Designing a minibinder for a ProQ/FINO family protein

A phenylalanine sits in a loop between two helices of our target, a ProQ/FINO family protein from Enterobacteriaceae. Its ring adjoins a largely hydrophobic surface edged with charged residues, the site for a 92-residue minibinder.

Target sequence: KPKPLKVGITDDLIQDIAIRELAFGAGALRAAVASYVQSPRYYRALMAGGARYDLKEQPCGDVTPQEQKEAETRLMVLNDRRKARKPR

Starting binder: SRDEVLARLAAGSDDDPLIANAQLAYAYVYVRLGAADPSAVPRLEAEQDGDRLRLTARYSDGRRVTILATRSRPPRIFDEDGDEIETPFPPQ

Modelled complex:
């Protein structure tokens, strides 16, 4: 299950991929992070609250109550769109 | 060739959607599964068959991830048991 990530983690990850010489660049990384943090599972992780984690999985801050509420709102919007498209 | 595909993946940007989709999937695996790994870079194997690209990442702790990329569909990612890892990639 996803964990809340450090705000601004993308810059840290860009440095890490350069050091490790991973077979993708900053563009693919930004798209992957965006996909990860805009998913229903990630919004549920924010709603649960607790710590945010850096790229070494160390606590580096907290999800604020306002951030939890915003995540709930975003998840509700996504769920309403899924209901409108309701599969049988 | 394998070396050519791996070099294009590492270049960070490519006009061929096949390479771009593989890069996206690999970056997603890194974000989801690999960013915290203090160990070595995974060993990569790439096999291209026409308009399909299979990228296999083997980690030193025994984990294995397989990425199946095409030009026209979202890439698919599988764990070492063959179970598909859910991704939020939009269809194209």
């Amino acid at each position: 299950k996803p964990k809340p990530l450090k705000v601004g983690i993308t810059d840290d990850l860009i440095q890490d991929i350069a050091i490790r010489e991973l077979a993708f660049g900053a563009g693919a990384l930004r798209a992957a992070v965006a996909s990860y943090v805009q998913s229903p599972r990630y919004y549920r992780a924010l709603m649960a609250g607790g710590a945010r984690y850096d790229l070494k999985e160390q606590p580096c801050g907290d999800v604020t109550p306002q951030e939890q509420k915003e995540a709930e709102t975003r998840l509700m919007v996504l769920n309403d769109r899924r209901k409108a498209r309701k599969p049988r | 060739s394998r070396d050519e595909v791996l070099a294009r993946l590492a270049a960070g940007s490519d006009d061929d959607p096949l390479i771009a989709n593989a890069q996206l999937a690999y970056a997603y695996v890194y974000v989801r599964l690999g960013a915290a790994d203090p160990s070595a870079v995974p060993r990569l194997e790439a096999e291209q068959d026409g308009d399909r690209l299979r990228l296999t990442a083997r980690y030193s702790d025994g984990r294995r991830v397989t990425i199946l990329a095409t030009r026209s569909r979202p890439p698919r990612i599988f764990d070492e048991d063959g179970d598909e890892i859910e991704t939020p990639f939009p269809p194209q």

All structures and outcomes here come from computational prediction and assessment of the interface, and none is measured.

At the start, the binder's second helix lies across the site, with Gln23, Tyr26, Ala27 and Tyr30 around that phenylalanine, target Phe24. The loop after this helix reaches target Arg20, and the binder's tail rests near target Ser35. Each round alters the working design, meaning the best one so far.

Round 1. Q: What does Y26I do in the second helix? A: Predicted affinity falls sharply. Binder Tyr26 lies against target Ala23 and Phe24, and with isoleucine the binder cannot be placed reliably. A side chain that branches close to the backbone may be a poor substitute for a flat ring here. Tyrosine stays.

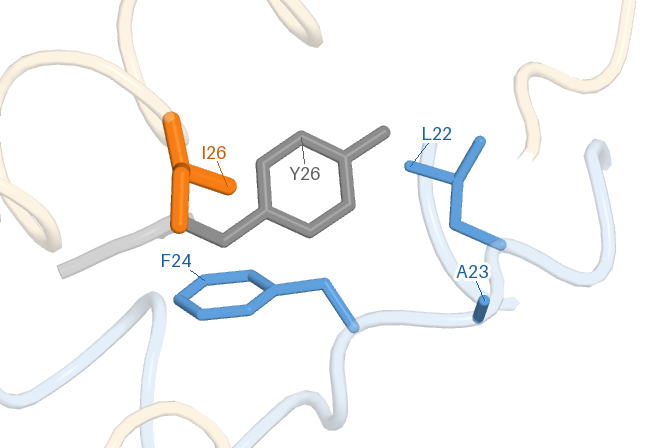
Y26I beside target Leu22, Ala23 and Phe24, with the old side chain gray, the new one orange and target residues blue. Throughout, dashed lines are the polar contacts of just the one model drawn; the text goes by what most predictions agree on, which may be fewer bonds.

Round 2. Q: How does Y26K fare at the same position? A: This variant is expected to be a much weaker binder. No dependable arrangement of the complex emerges. Lysine is flexible and charged, and probably covers target Ala23 and Phe24 less well than the ring it replaces. The change is dropped.

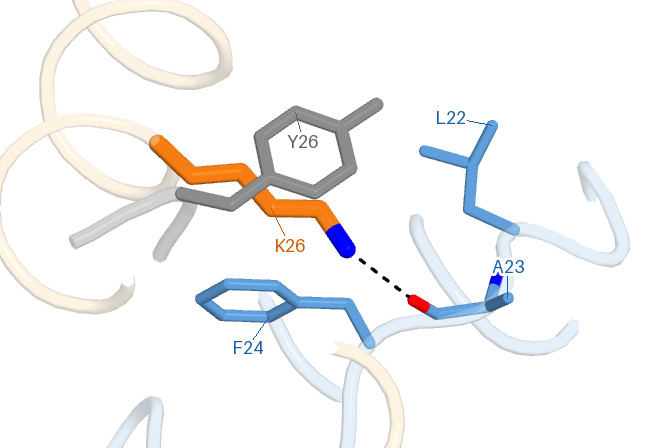
Y26K with target Leu22, Ala23 and Phe24.

Round 3. Q: What about Y30R, one helical turn along? A: The calculation strongly disfavors it. Binder Tyr30 nestles among target Leu13, Ile17, Leu22, Phe24 and Leu29 and hydrogen bonds to Asp16. Arginine could in principle pair with that aspartate, but the binder's placement becomes uncertain, plausibly because a charge is costly among such nonpolar neighbors. The starting design stands.

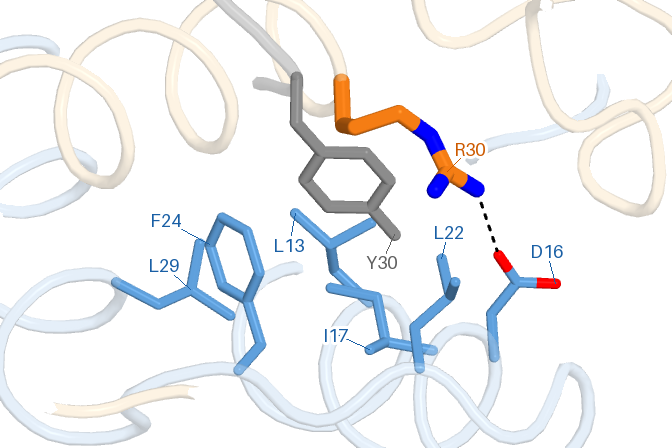
Y30R among target Leu13, Asp16, Ile17, Leu22, Phe24 and Leu29.

Round 4. Q: What happens with V31I in the helix and P88N in the tail? A: Predicted binding is improved. Where valine meets only target Tyr36, the longer isoleucine also reaches Leu29, Ala32 and Val33. Binder Asn88 keeps proline's contacts with target Ser35 and Ser39 and adds a hydrogen bond to the backbone of Gln38. Fuller packing, the new bond or both could be responsible. Both changes enter the working design.

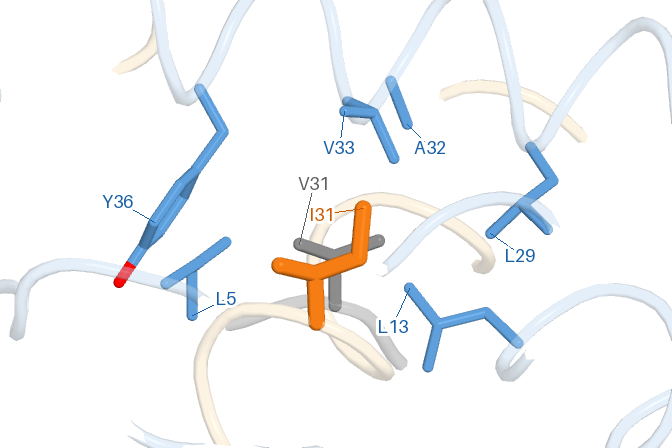
V31I with target Leu29, Ala32, Val33 and Tyr36 among the surrounding residues.

Round 5. Q: How does the helix respond to A27L? A: The change is predicted to destabilize the complex severely. The methyl group of binder Ala27 fits against target Phe24 and Ala28, whereas leucine yields no trustworthy binding geometry. The chains probably approach too closely here to admit a bigger side chain. Alanine is retained.

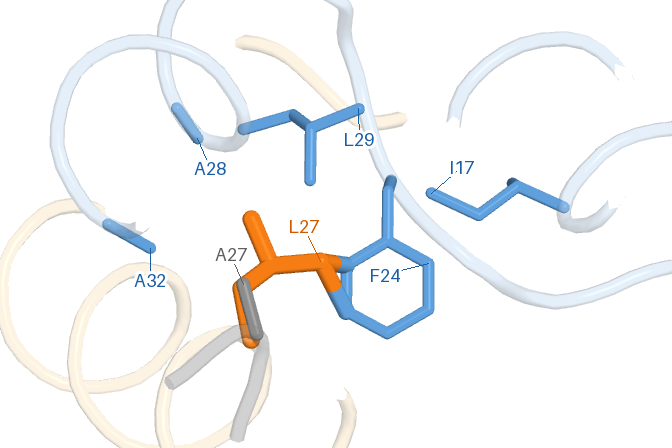
A27L facing target Ile17, Phe24, Ala28, Leu29 and Ala32.

Round 6. Q: What comes of pairing Y30W with the loop change V41L? A: Predicted binding is greatly reduced. Tryptophan keeps most of tyrosine's neighbors and meets target Arg20, but loses Ile17 and the hydrogen bond to Asp16. Binder Leu41 holds target Leu22 while giving up Arg20. Contacts from binder Gln23, Tyr26 and Ala40 also disappear, suggesting that added bulk shifts the interface. Neither change can be blamed alone, and neither is kept.

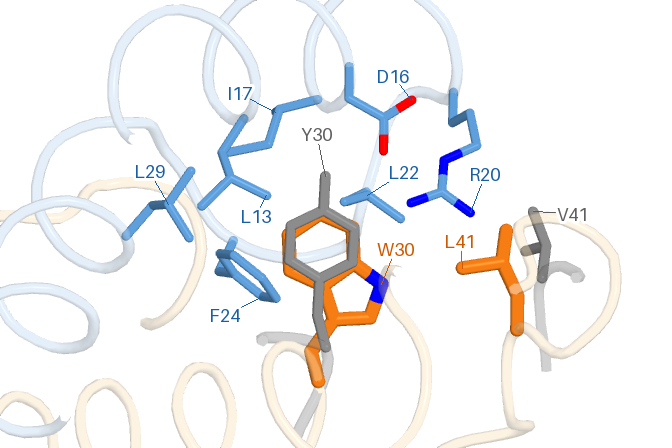
Y30W and V41L near target Asp16, Ile17, Arg20, Leu22 and Phe24.

Round 7. Q: How do A35E in the loop and N88R in the tail fare? A: Predicted affinity falls. Binder Ala35 only grazes target Leu13 and Leu55, while glutamate contacts Pro2, hydrogen bonds to Tyr36 and forms a salt bridge with Arg41. However, binder Glu86 loses its own bridge to that arginine, and Arg88 trades the contacts with target Gln38 and Ser39 for one with Pro40. The new interactions apparently do not repay the losses, so the pair is set aside.

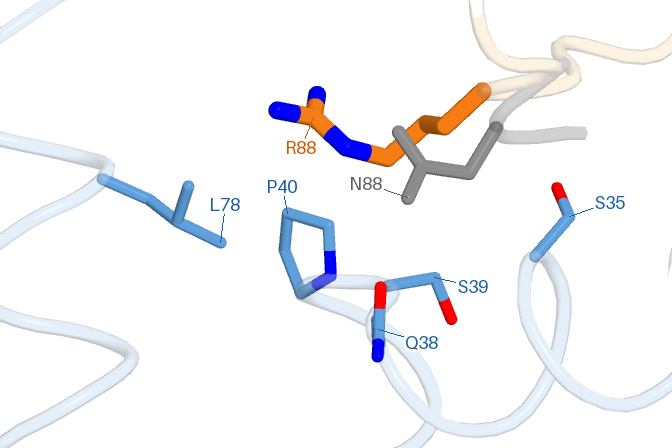
N88R alongside target Ser35, Gln38, Ser39 and Pro40.

Round 8. Q: What is the effect of A36S in the loop? A: Predicted binding is essentially unchanged. Binder Ala36 shares a backbone hydrogen bond with target Leu55 and leans on Glu57, while serine merely brushes this region. Those contacts seem to contribute little on balance. The working design keeps alanine.

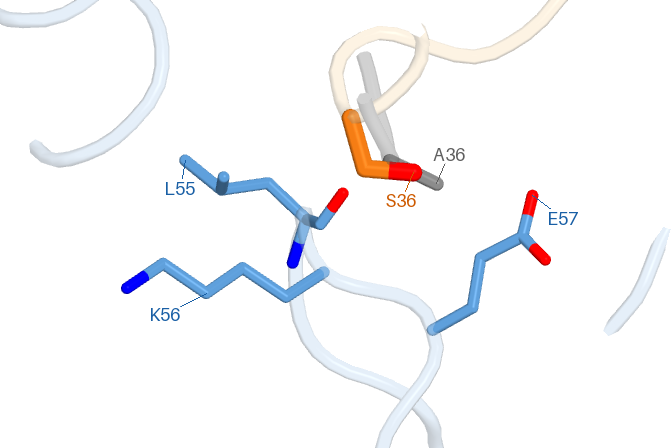
A36S next to target Leu55, Lys56 and Glu57.

Round 9. Q: What do Y26F and A27M do together in the helix? A: They are heavily disfavored by the calculation. The original residues both touch target Phe24, and the variant has no reliably modelled position. Phenylalanine removes only a hydroxyl, while methionine adds bulk where leucine fares badly. That makes A27M the likelier cause, though this round cannot separate them. Both are discarded.

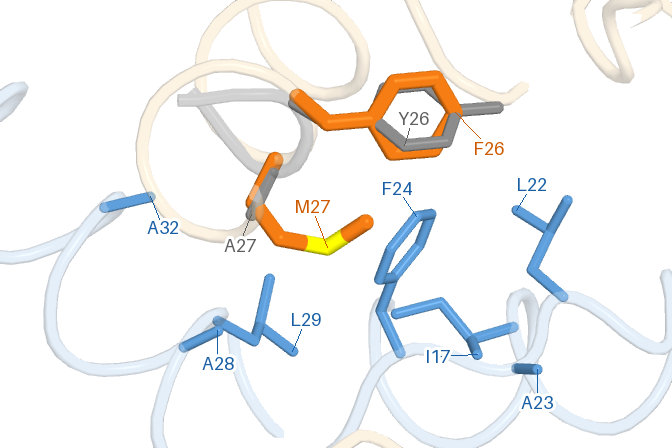
Y26F and A27M around target Ala23, Phe24, Ala28 and Leu29.

Round 10. Q: What follows from the loop changes A35P and D37S? A: The result is expected to be a stronger binder. Proline settles against target Leu13, which alanine hardly reaches, and the backbones of binder Pro35 and Ser37 both hydrogen bond to target Arg20, which Asp37 only skims. Binder Ala40 loses its bond to that arginine, and Ala36 leaves target Glu57. The pair may shape the loop so that its carbonyls face the arginine. Both are carried forward.

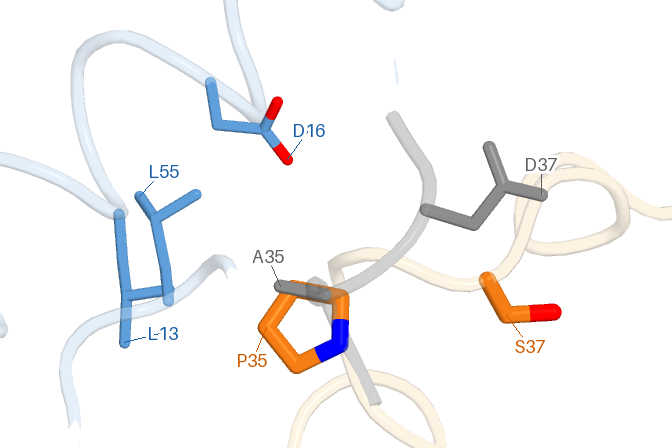
A35P and D37S with target Leu13, Asp16 and Leu55.

Round 11. Q: What about L24N in the helix with A36L in the loop? A: Predicted affinity drops steeply. Binder Leu24 covers target Ala31 and Ala32, a small nonpolar patch that the polar asparagine scarcely touches. Binder Leu36 adds packing against target Leu55 to the existing Lys56 contact, and binder Tyr28 and Phe89 gain contacts too. Uncovering the alanines is a plausible cause, although L24N is not tested alone. Neither change survives.

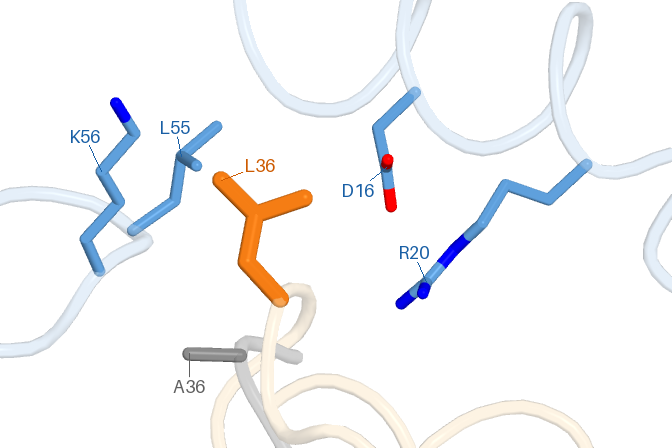
A36L near target Asp16, Arg20, Leu55 and Lys56.

Round 12. Q: How does P35A fare alongside L44F in the first strand? A: The pair is predicted to destabilize the complex. Returning to alanine loosens the contact with target Leu13 and removes this position's backbone bond to Arg20. Binder Leu44 is only marginally near target Ala23, and phenylalanine makes no lasting contact. This points to the loss of proline, though an effect of Phe44 on the binder's fold remains possible. Pro35 and Leu44 stay.

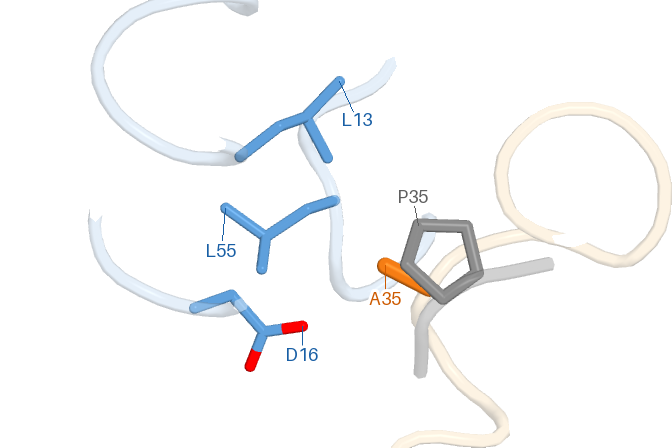
P35A beside target Leu13, Asp16 and Leu55.

Round 13. Q: What happens with L44I in the strand and E86R in the tail? A: The calculation has no real preference. Neither new residue engages the target steadily, and the salt bridge from binder Glu86 to target Arg41 vanishes, while binder Tyr28 picks up target Ser35. The bridge may be worth little, as is common where water competes for the charges. The working design is left as it is.

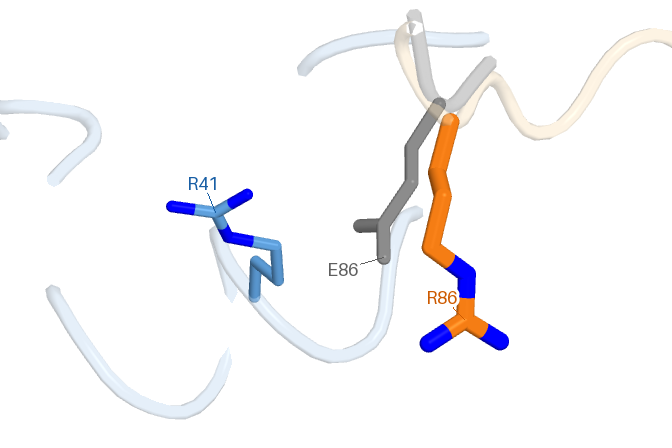
E86R with target Arg41.

Round 14. Q: What does Y26H do in the helix? A: Predicted affinity rises. Histidine touches target Ala23 and Phe24 just as tyrosine does, and binder Glu86 loses its salt bridge, so the contacts do not explain the gain. Unlike isoleucine and lysine, histidine preserves a flat aromatic ring, which may be why it fits against this target loop. His26 joins the working design.

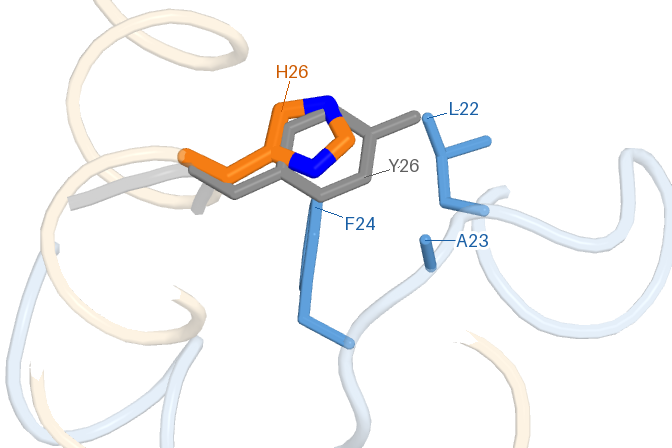
Y26H against target Leu22, Ala23 and Phe24.

Round 15. Q: How does the tail change E86Q turn out? A: Predicted binding stays about level. Binder Glu86 now makes only a glancing contact with target Arg41, and neutral glutamine has no persistent partner, so there is probably little to lose. The backbone bond from binder Ser37 to target Arg20 also goes, without evident cost. Glutamate remains.

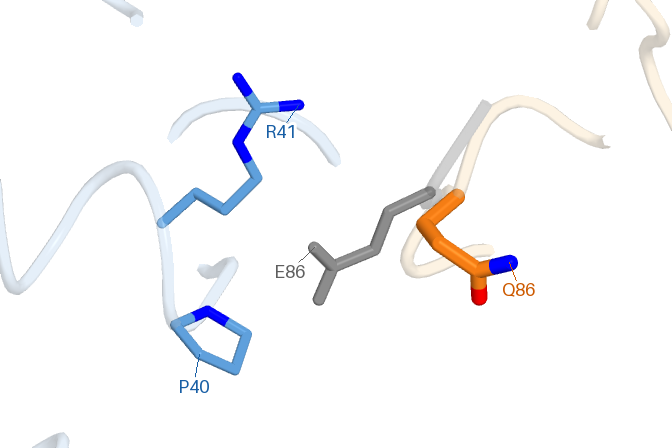
E86Q near target Pro40 and Arg41.

Round 16. Q: What is the effect of Y30L in the helix? A: A far weaker binder is expected. The prediction no longer settles on a clear way of binding. Leucine is hydrophobic, but it lacks both the broad ring that spans the pocket beside target Phe24 and the hydroxyl that reaches Asp16. Nonpolar character alone seems insufficient, and binder Tyr30 is kept.

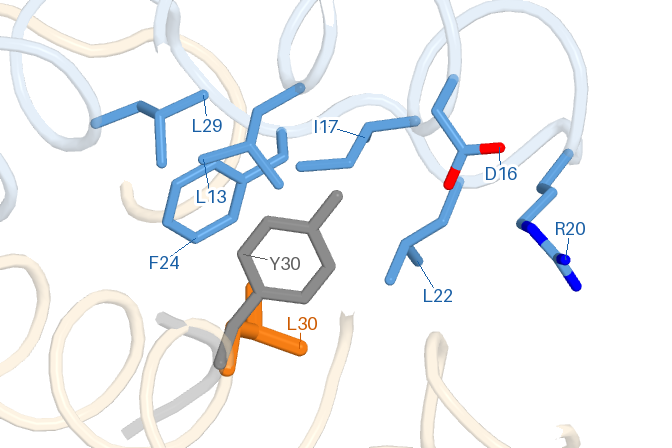
Y30L amid target Leu13, Asp16, Ile17, Leu22, Phe24 and Leu29.

Round 17. Q: What do I31V and R32H do near the end of the helix? A: Predicted affinity hardly moves. Valine gives up target Leu29, Ala32 and Val33, keeping only Tyr36. Meanwhile, histidine, in faint contact with that tyrosine, replaces a binder arginine that sits close to the likewise positive target Arg41. Lost packing and relieved repulsion may cancel, or both may be minor. Binder Ile31 and Arg32 stay.

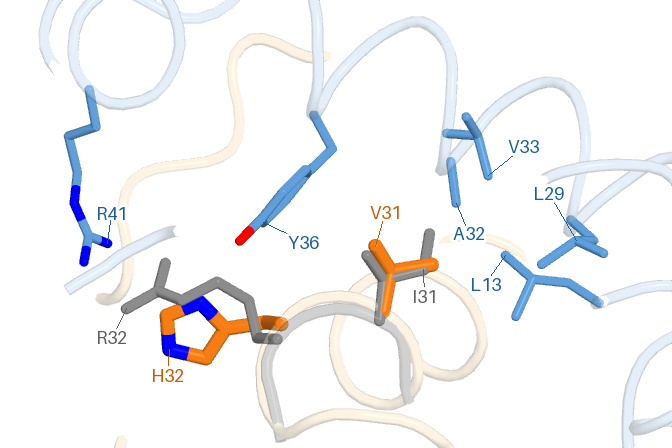
I31V and R32H with target Leu29, Ala32, Val33, Tyr36 and Arg41.

Round 18. Q: How do the helix changes Q23I and H26L fare? A: They are predicted to destabilize the complex greatly. Binder Gln23 rests on target Phe24, which isoleucine only just reaches, and binder Leu26 keeps Phe24 but loses Ala23. Binder Ala27 and Ala36 also shed contacts while Gly12, Arg32 and Glu86 gain some, hinting that the binder sits differently. This fits a preference for a ring at position 26 without isolating it. Both changes are dropped.

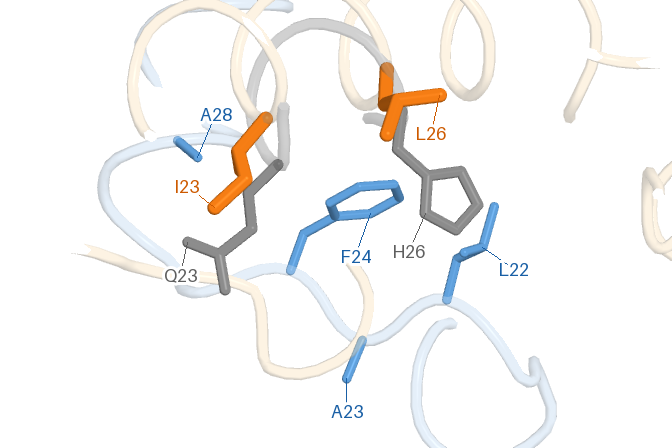
Q23I and H26L by target Leu22, Ala23, Phe24 and Ala28.

Round 19. Q: What comes of E86D in the tail? A: Predicted binding is much the same. The shorter acid, like glutamate, stays at the fringe of target Arg41. Binder Asn88 gains a hydrogen bond to the backbone of target Ser35, with no clear benefit. The change is not adopted.

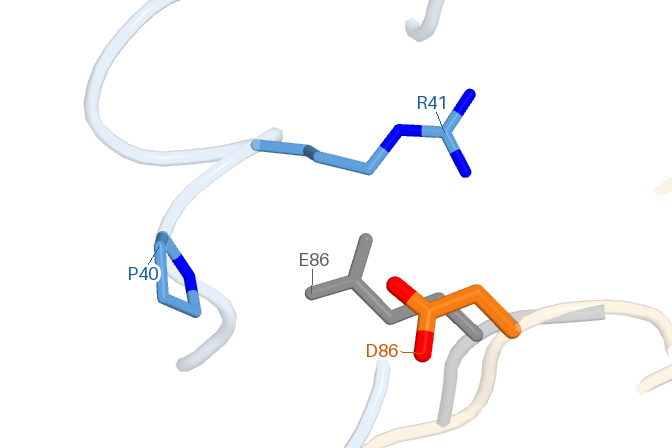
E86D beside target Pro40 and Arg41.

The best design overall is the working design from round 14, carrying Y26H, V31I, A35P, D37S and P88N. It is expected to be a much stronger binder than the starting design, and its interface is predicted with confidence.

Final binder: SRDEVLARLAAGSDDDPLIANAQLAHAYVYIRLGPASPSAVPRLEAEQDGDRLRLTARYSDGRRVTILATRSRPPRIFDEDGDEIETNFPPQ

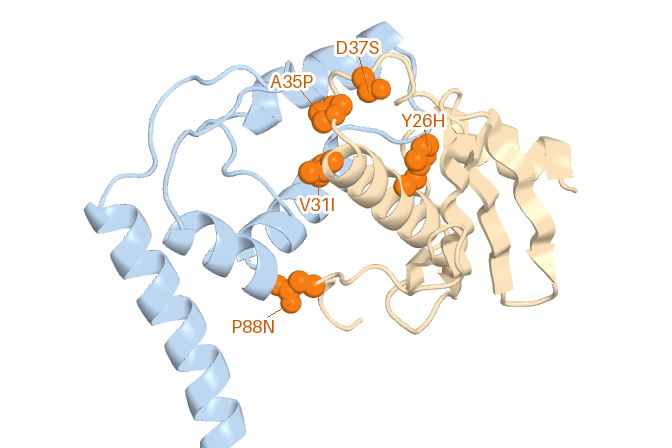
The whole final complex, with the target pale blue, the binder pale orange and side chains that differ from the start as orange spheres.

What does this target want from a binder? The predictions favor a helix fitted closely around target Phe24 and the neighboring hydrophobic surface. At binder position 30 they favor tyrosine, whose ring fills the pocket while its hydroxyl reaches target Asp16. Position 27 does best with a small alanine, and position 26 with a flat ring, histidine ahead of tyrosine. On the less direct evidence of paired changes, binder Gln23 and a nonpolar Leu24 over target Ala31 and Ala32 are worth preserving.

Around that core, the calculations favor two binder pairs. Pro35 with Ser37 gives a loop that touches target Leu13 and offers its backbone to Arg20. Ile31 with Asn88 combines hydrophobic packing near target Val33 with a hydrogen bond to the backbone of Gln38. Binder position 86 accepts acidic, neutral and basic side chains with little predicted effect.

The predictions argue against bulk at binder position 27, against charged or aliphatic replacements for the rings at 26 and 30, and, more tentatively, against a polar residue at 24 or an oversized ring at 30. In these models, extra contacts at the rim do not make up for a disturbed fit at the center.